The target was a putative PIN-domain nucleic acid-binding protein from Archaeoglobales: MPDRVVFDSSVIAAIFFGEEGVAEVAEKIVEESGRIYTVDFAVAEITNVAWKKVVFEKENRELVKLALEKSIEFIDSVCEVLSSEELYESAFRISVEKGLTAYDSFFIAASEKLAAPLATADRRLYEKAENAILVSNQG

The starting design was a 67-residue minibinder: DEEEEELEDRAKEAFRAFRKMFRRFFRLVNSGGSFDDIFEAYILMNLFFYLYASAVKAPRRIRRRRQ

In silico complex, binder last:
């Protein structure tokens, strides 16, 4: 496992909101990685994941809120957070070149800046990133 | 770096403990477990998360002081 790894919001969501199989894969990356990085607006993205859990998946609001709070604590206390202000030029270039959303491209930009793999549960992002780890149920 | 390895090992142990209690808490609430079991899992998951975060942060402080 790498000394440095970038987590996107999907991997953080896998840990705190995911089904047991996917959560276990993400959790092993946490255990085996040295330093975990993410981008500052991951807070906003994980909040949106929590909202979908309640509104569309009909999960219990208070339990979802508690999982959200823990995911934010993970970002704030465990992750080394890169500023989107330092990444936006690279993220814009990547988004145009690779046909990705700007939001997804910030995580690739962070991966490039740190020369570190991007861990993601999003297959499309995994396929377009040059240095990525796919977090999926079977590995 | 024996200090960093010890802290990394403590972080791994604490994260495993946190993960176990986090899953137990949600499982108990969703299955209608006893209040005492739910409360214990809640307290322990928060304690182990605190220990985990503390173990992760300590190596950063050591590296900064050496610079």
């Amino acid at each position: 496992m790498p000394d440095r790894v970038v987590f996107d919001s999907s991997v953080i969501a896998a840990i705190f909101f995911g089904e047991e199989g996917v959560a276990e894969v993400a959790e092993k990356i946490v255990e085996e990685s040295g330093r975990i990085y993410t981008v500052d607006f991951a807070v906003a993205e994980i909040t949106n994941v929590a909202w979908k859990k309640v509104v569309f998946e009909k999960e219990n609001r208070e339990l979802v809120k508690l999982a959200l709070e823990k995911s934010i604590e993970f970002i704030d206390s465990v992750c080394e957070v890169l500023s989107s202000e330092e990444l936006y030029e690279s993220a814009f270039r990547i988004s145009v070149e690779k046909g990705l959303t700007a939001y997804d491209s910030f995580f690739i930009a962070a991966s490039e800046k740190l020369a570190a793999p991007l861990a993601t549960a999003d297959r499309r992002l995994y396929e377009k990133a040059e240095n990525a780890i796919l977090v999926s149920n079977q590995g | 770096d024996e200090e960093e390895e010890e802290l990394e090992d403590r972080a791994k142990e604490a994260f495993r403990a946190f993960r176990k209690m986090f899953r137990r808490f949600f499982r108990l609430v969703n299955s209608g477990g006893s209040f005492d079991d739910i409360f214990e899992a809640y307290i322990l998951m928060n304690l182990f998360f605190y220990l985990y975060a503390s173990a992760v942060k300590a190596p950063r402080r050591i590296r900064r002081r050496r610079q």

The site was mostly helical. It combined nonpolar target residues (I15, F16, V30, L63, L66, A67, F74 and V78) with charged ones, including E27, E31, K70 and, on a strand, E80. Two binder helices lay against it. All structures and binding outcomes here came from computation, not experiment. Each step changed the parent sequence, meaning the best design up to that point.

Step 1 tried M45D/Y52W, and predicted binding was far weaker. In the parent sequence, M45 had rested on target L66, and Y52 on target F74 and V78. The variant could not be placed reliably on the target. A carboxylate beside leucine or an oversized ring could each have been responsible.

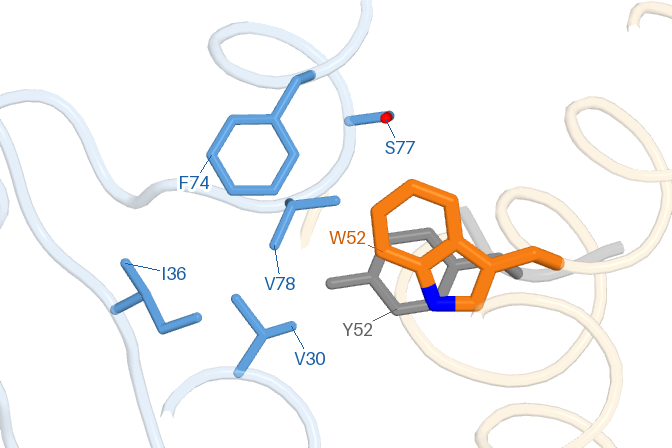
Y52W near target F74, S77 and V78, with the old side chain in gray, the new one in orange and target residues in blue. In every panel, a dashed line is a polar contact in that particular model; a bond that most other predictions lack is treated as absent in the text.

With Y52K/R60I in step 2, predicted affinity fell sharply. Lysine put a charge where the tyrosine ring had covered target F74 and V78. Isoleucine could form neither R60's salt bridge to target E80 nor its hydrogen bond to the V78 backbone. No dependable binding mode emerged to separate these effects.

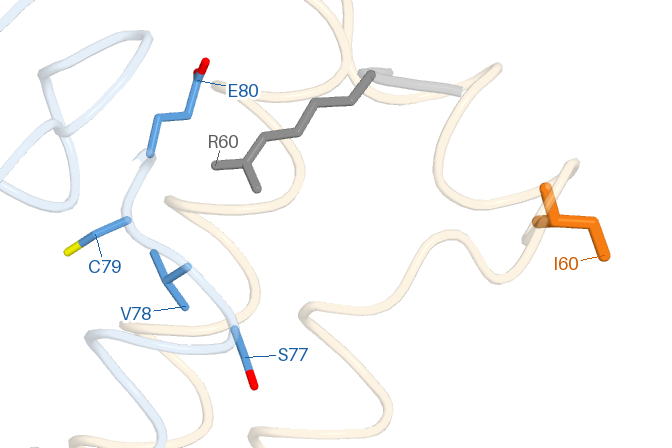
R60I overlaid on the earlier design's pose, beside target V78 and E80.

Step 3, F15V/F18Y, was predicted to bind far more weakly. Binder F15 had lain across target E27, V30 and E31, while F18 touched target F16. The modelled complex became uncertain, perhaps because valine covered too little surface or the added hydroxyl at position 18 fitted poorly.

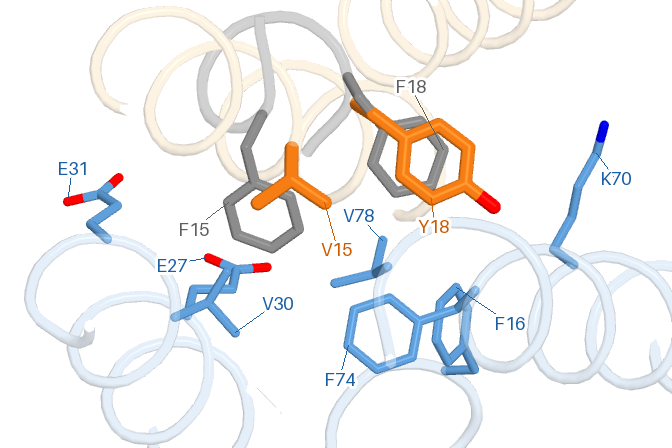
F15V/F18Y with target residues including F16, E27, V30 and E31.

Predicted affinity also decreased greatly for F15E/R23A in step 4. Glutamate replaced a ring lying against the acidic target residues E27 and E31, and alanine removed R23's salt bridges to target E24 and E27. Charge repulsion was a plausible cause, although there was no trustworthy pose to inspect.

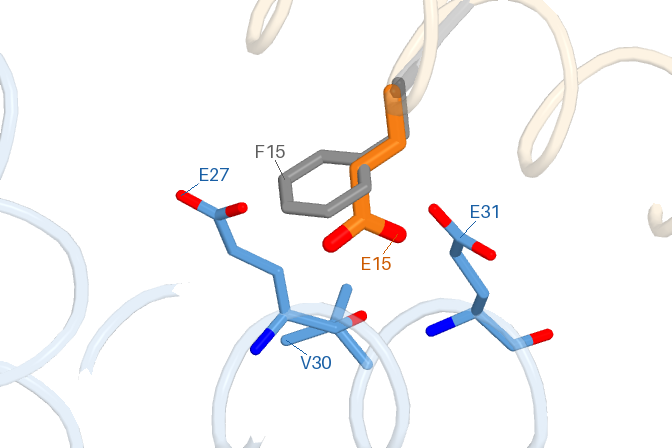
F15E superimposed on the earlier design's pose, with target E27, V30 and E31.

Step 5 introduced R19W/R60W, which was predicted to weaken binding. Binder R19 had formed salt bridges with target E27 and E31, whereas W19 lay against target A23, E24 and E27. W60 still touched target E80 but lacked the arginine's polar bonds. Binder F15 also lost contact with target E31, suggesting that the bulky rings disturbed the fit.

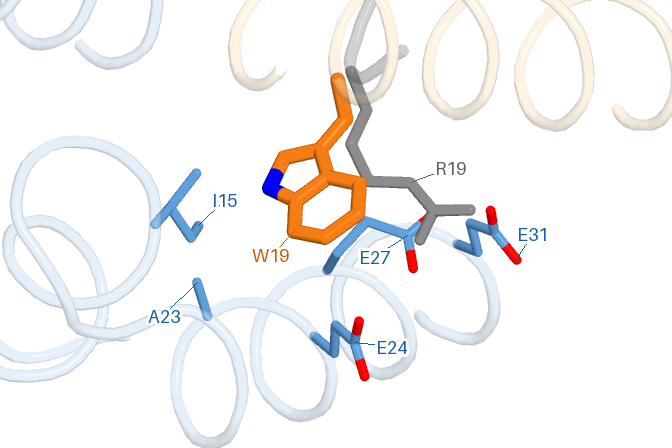
R19W among target I15, A23, E24, E27 and E31.

F15Y/R16W, in step 6, made predicted binding much weaker. Tyrosine added a hydroxyl to the ring over target V30, and tryptophan gave up R16's salt bridge to target E31. Without a reliable model of the complex, neither change could be singled out.

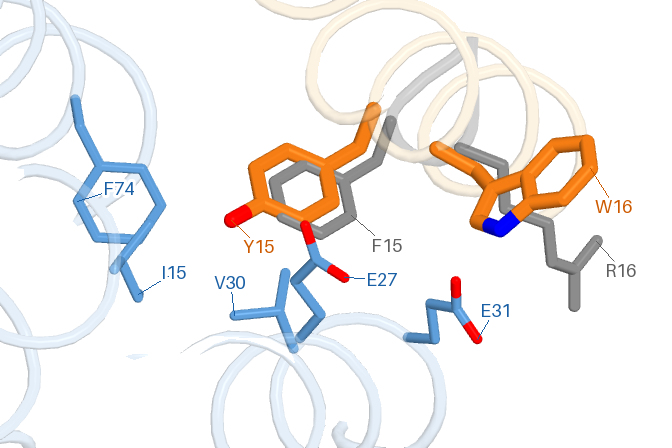
F15Y/R16W near target E27, V30 and E31.

In step 7, F15H/N46D brought a large fall in predicted affinity. Histidine offered target V30 a smaller, more polar ring. Binder N46 had hydrogen-bonded to target K70, and aspartate could in principle have paired with that lysine, but the variant found no convincing position on the target.

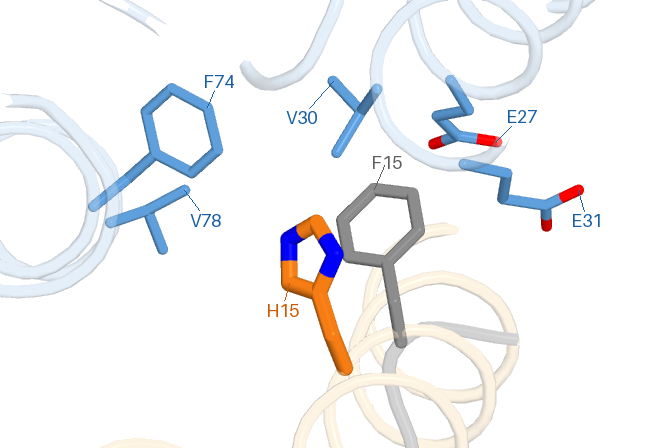
F15H beside target E27, V30 and E31.

Step 8 made R23K/M45Y, and predicted affinity rose. Binder K23 kept the salt bridge to target E27 but not the one to E24. Position 45 switched partners, from target L66 with methionine to target K70 with tyrosine. Binder F18 and F49 also gained contact with K70, while R60 lost its packing on target E80 and its bond to the V78 backbone. Aromatic rings can pack well along a lysine side chain, which may have explained the gain, though the changes were not tested separately. This variant became the parent sequence.

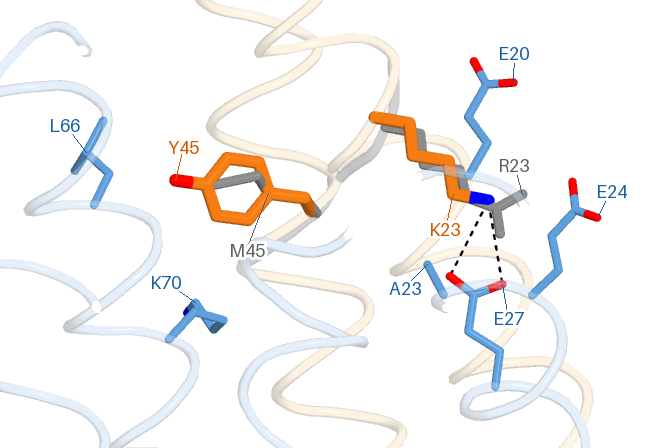
R23K/M45Y with target E24, E27, L66 and K70.

F15M/K57R, step 9, was predicted to bind much more weakly. Methionine kept position 15 nonpolar but lacked the flat ring that had spanned target E27, V30 and E31. Arginine kept the charge of K57, which had touched target S77. Even these fairly conservative changes left the pose uncertain.

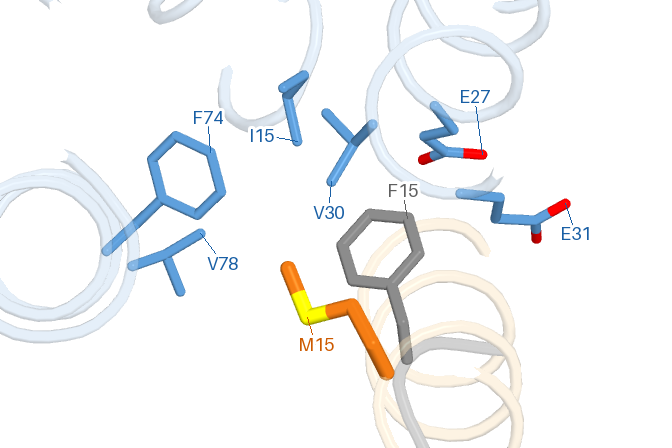
F15M near target E27, V30 and E31.

For F25H/R64K in step 10, predicted affinity dropped steeply and no reliable complex formed. Binder F25 had been seated against target L63 and L66, whereas R64 had no consistent partner. The likelier cause was therefore the polar histidine facing those leucines.

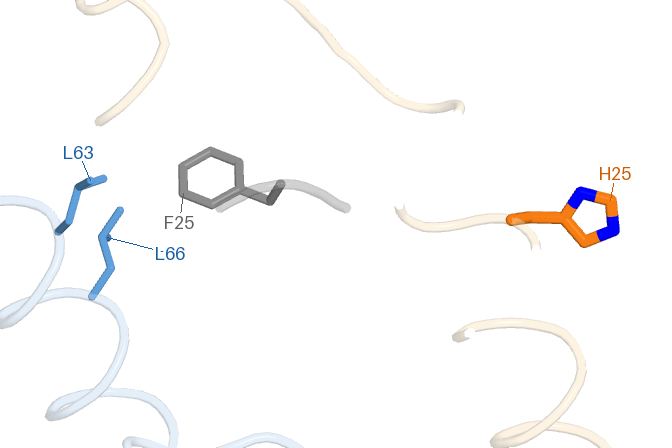
F25H laid over the earlier design's pose, next to target L63 and L66.

Step 11 tried K12R/R19M, and predicted binding was stronger. Binder R12 kept the lysine's contact with target E31 and added a hydrogen bond to its backbone. M19 lay against target I15 and E27, as R19 had in the parent sequence, but gave up a hydrogen bond to the I15 backbone and a salt bridge to E27. The new bond at position 12 or a slim nonpolar chain beside I15 may have outweighed those losses. Both changes were carried forward.

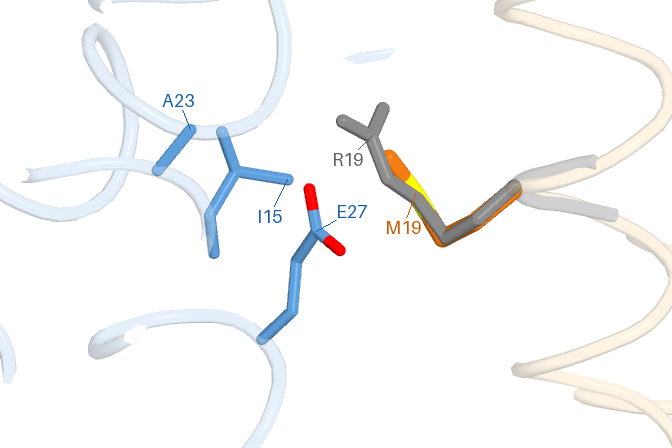
R19M with target I15, A23 and E27.

R60I/R64K left predicted affinity about the same in step 12. In this parent sequence, binder R60 again had its salt bridge to target E80 and its bond to the V78 backbone. I60 only grazed E80, and position 64 stayed clear of the target. R60's bonds thus seemed dispensable, which pointed to Y52K as the likelier problem in step 2. The parent sequence was kept.

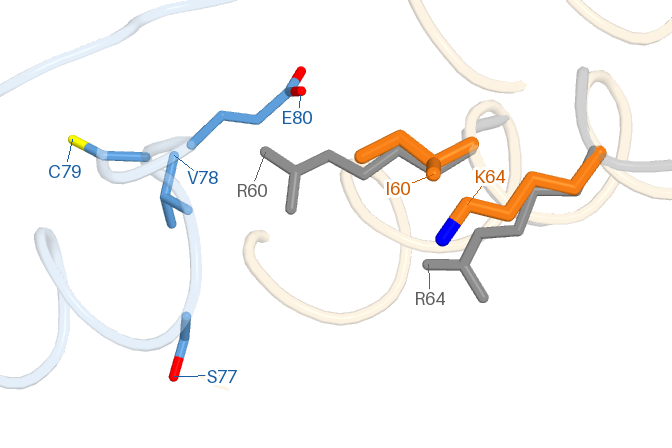
R60I/R64K with target S77, V78, C79 and E80.

Step 13, F22M/K23I, was predicted to weaken binding greatly. Binder F22 had sat among target F16, A67 and K70, and K23 had paired with target E27. Losing the ring, the charge or both may have been why the variant had no credible binding mode.

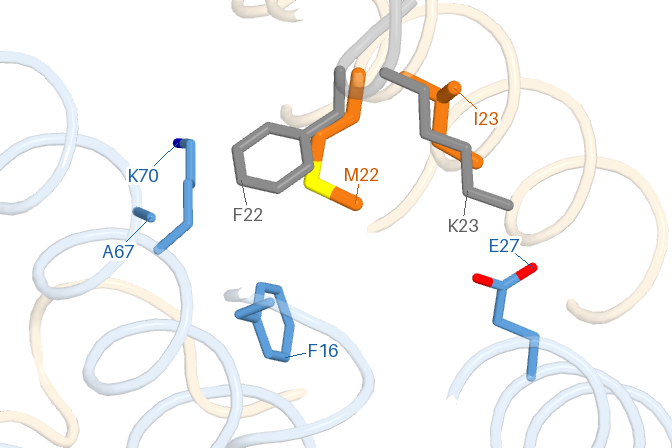
F22M/K23I placed on the earlier design's pose, with target F16, E27, A67 and K70.

Predicted binding was essentially unchanged by F35E/Q67E in step 14. Neither binder position made lasting contact with the target before or after, so the added charges probably had little to act on. The changes were not kept.

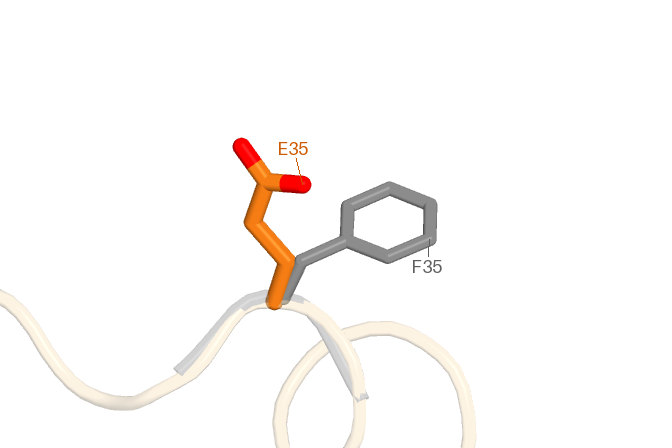
F35E, with no target residue near enough to be drawn.

With Y45L/R60I in step 15, predicted affinity decreased. Binder L45 still touched target K70, but F49 no longer did, and I60 only brushed target R35 and E80. Since R60I had been tolerated in step 12, the loss of the tyrosine ring beside K70 was the more likely cause.

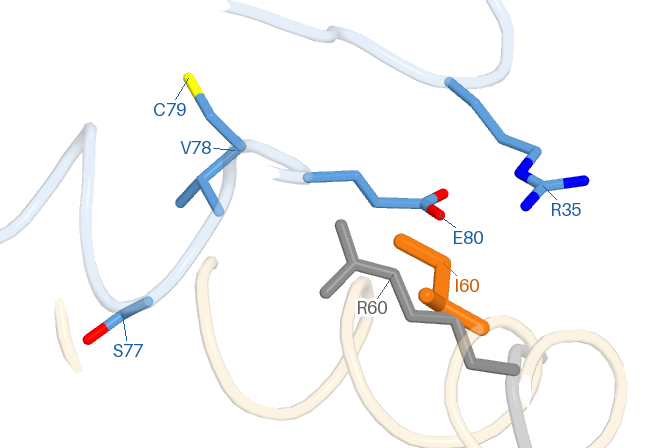
R60I near target R35, V78 and E80.

Step 16 tested K57Q/R60I, and predicted affinity held roughly level. Binder Q57 hydrogen-bonded to the backbone of target S77, a residue K57 had simply rested against, and I60 made no lasting contact. This end of the interface appeared not to need either positive charge. The parent sequence stayed.

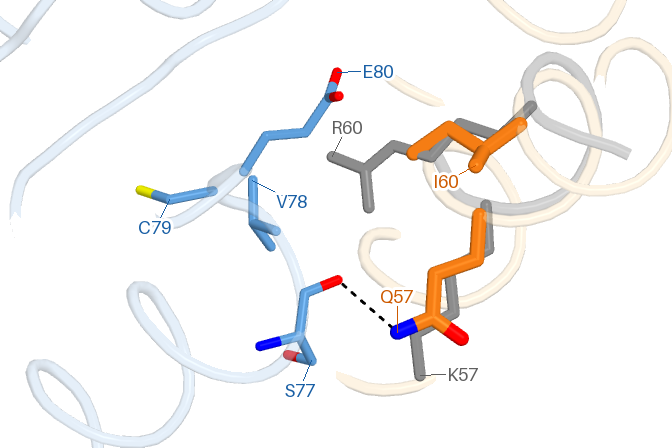
R60I/K57Q beside target S77, V78 and E80.

N30M/R64K, in step 17, made little difference to predicted binding. Binder M30 settled against target L63, which asparagine had only skimmed, and K64 remained out of contact. The contacts did not explain why the extra nonpolar packing brought no gain, and the variant was not adopted.

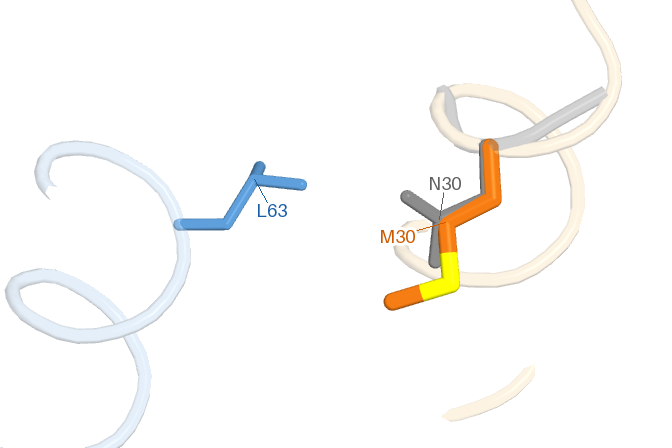
N30M next to target L63.

The best design was the one from step 11, carrying K12R/R19M/R23K/M45Y. It had a confidently modelled interface and was predicted to bind far more tightly than the starting design: DEEEEELEDRAREAFRAFMKMFKRFFRLVNSGGSFDDIFEAYILYNLFFYLYASAVKAPRRIRRRRQ

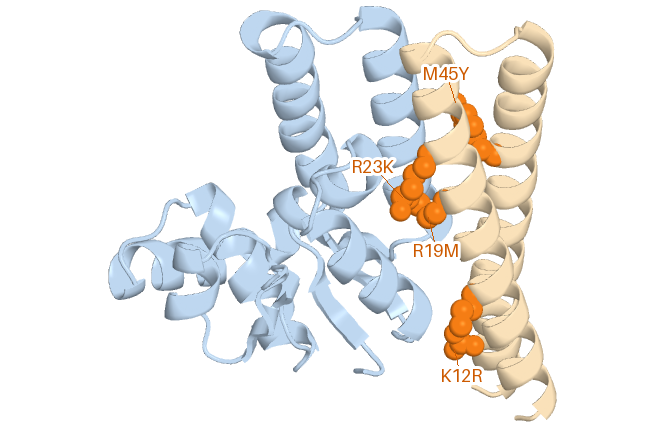
The whole final complex, with the target in pale blue, the binder in pale orange and the side chains that differ from the start as orange spheres.

Overall, the predictions favored an aromatic core on the binder: F15 over target V30, F22 against target F16 and A67, F25 and F26 on the target's L63 and L66 patch, and Y52 on target F74 and V78. They also favored Y45, F18 and F49 gathered around target K70, with binder N46 hydrogen-bonding to it. Toward target E27 and E31, the preferred design placed positive side chains at binder positions 12, 16 and 23, with methionine at 19 reaching target I15.

The predictions argued against replacing binder F15, F22, F25 or Y52, against aspartate or leucine at 45, and against tryptophan at 19 and 60 together. Every variant at position 15 fared far worse, even with tyrosine, although changes always came in pairs and the role of any one position remained an inference. Binder positions 30, 35, 57, 60, 64 and 67 each tolerated at least one replacement, with no predicted gain.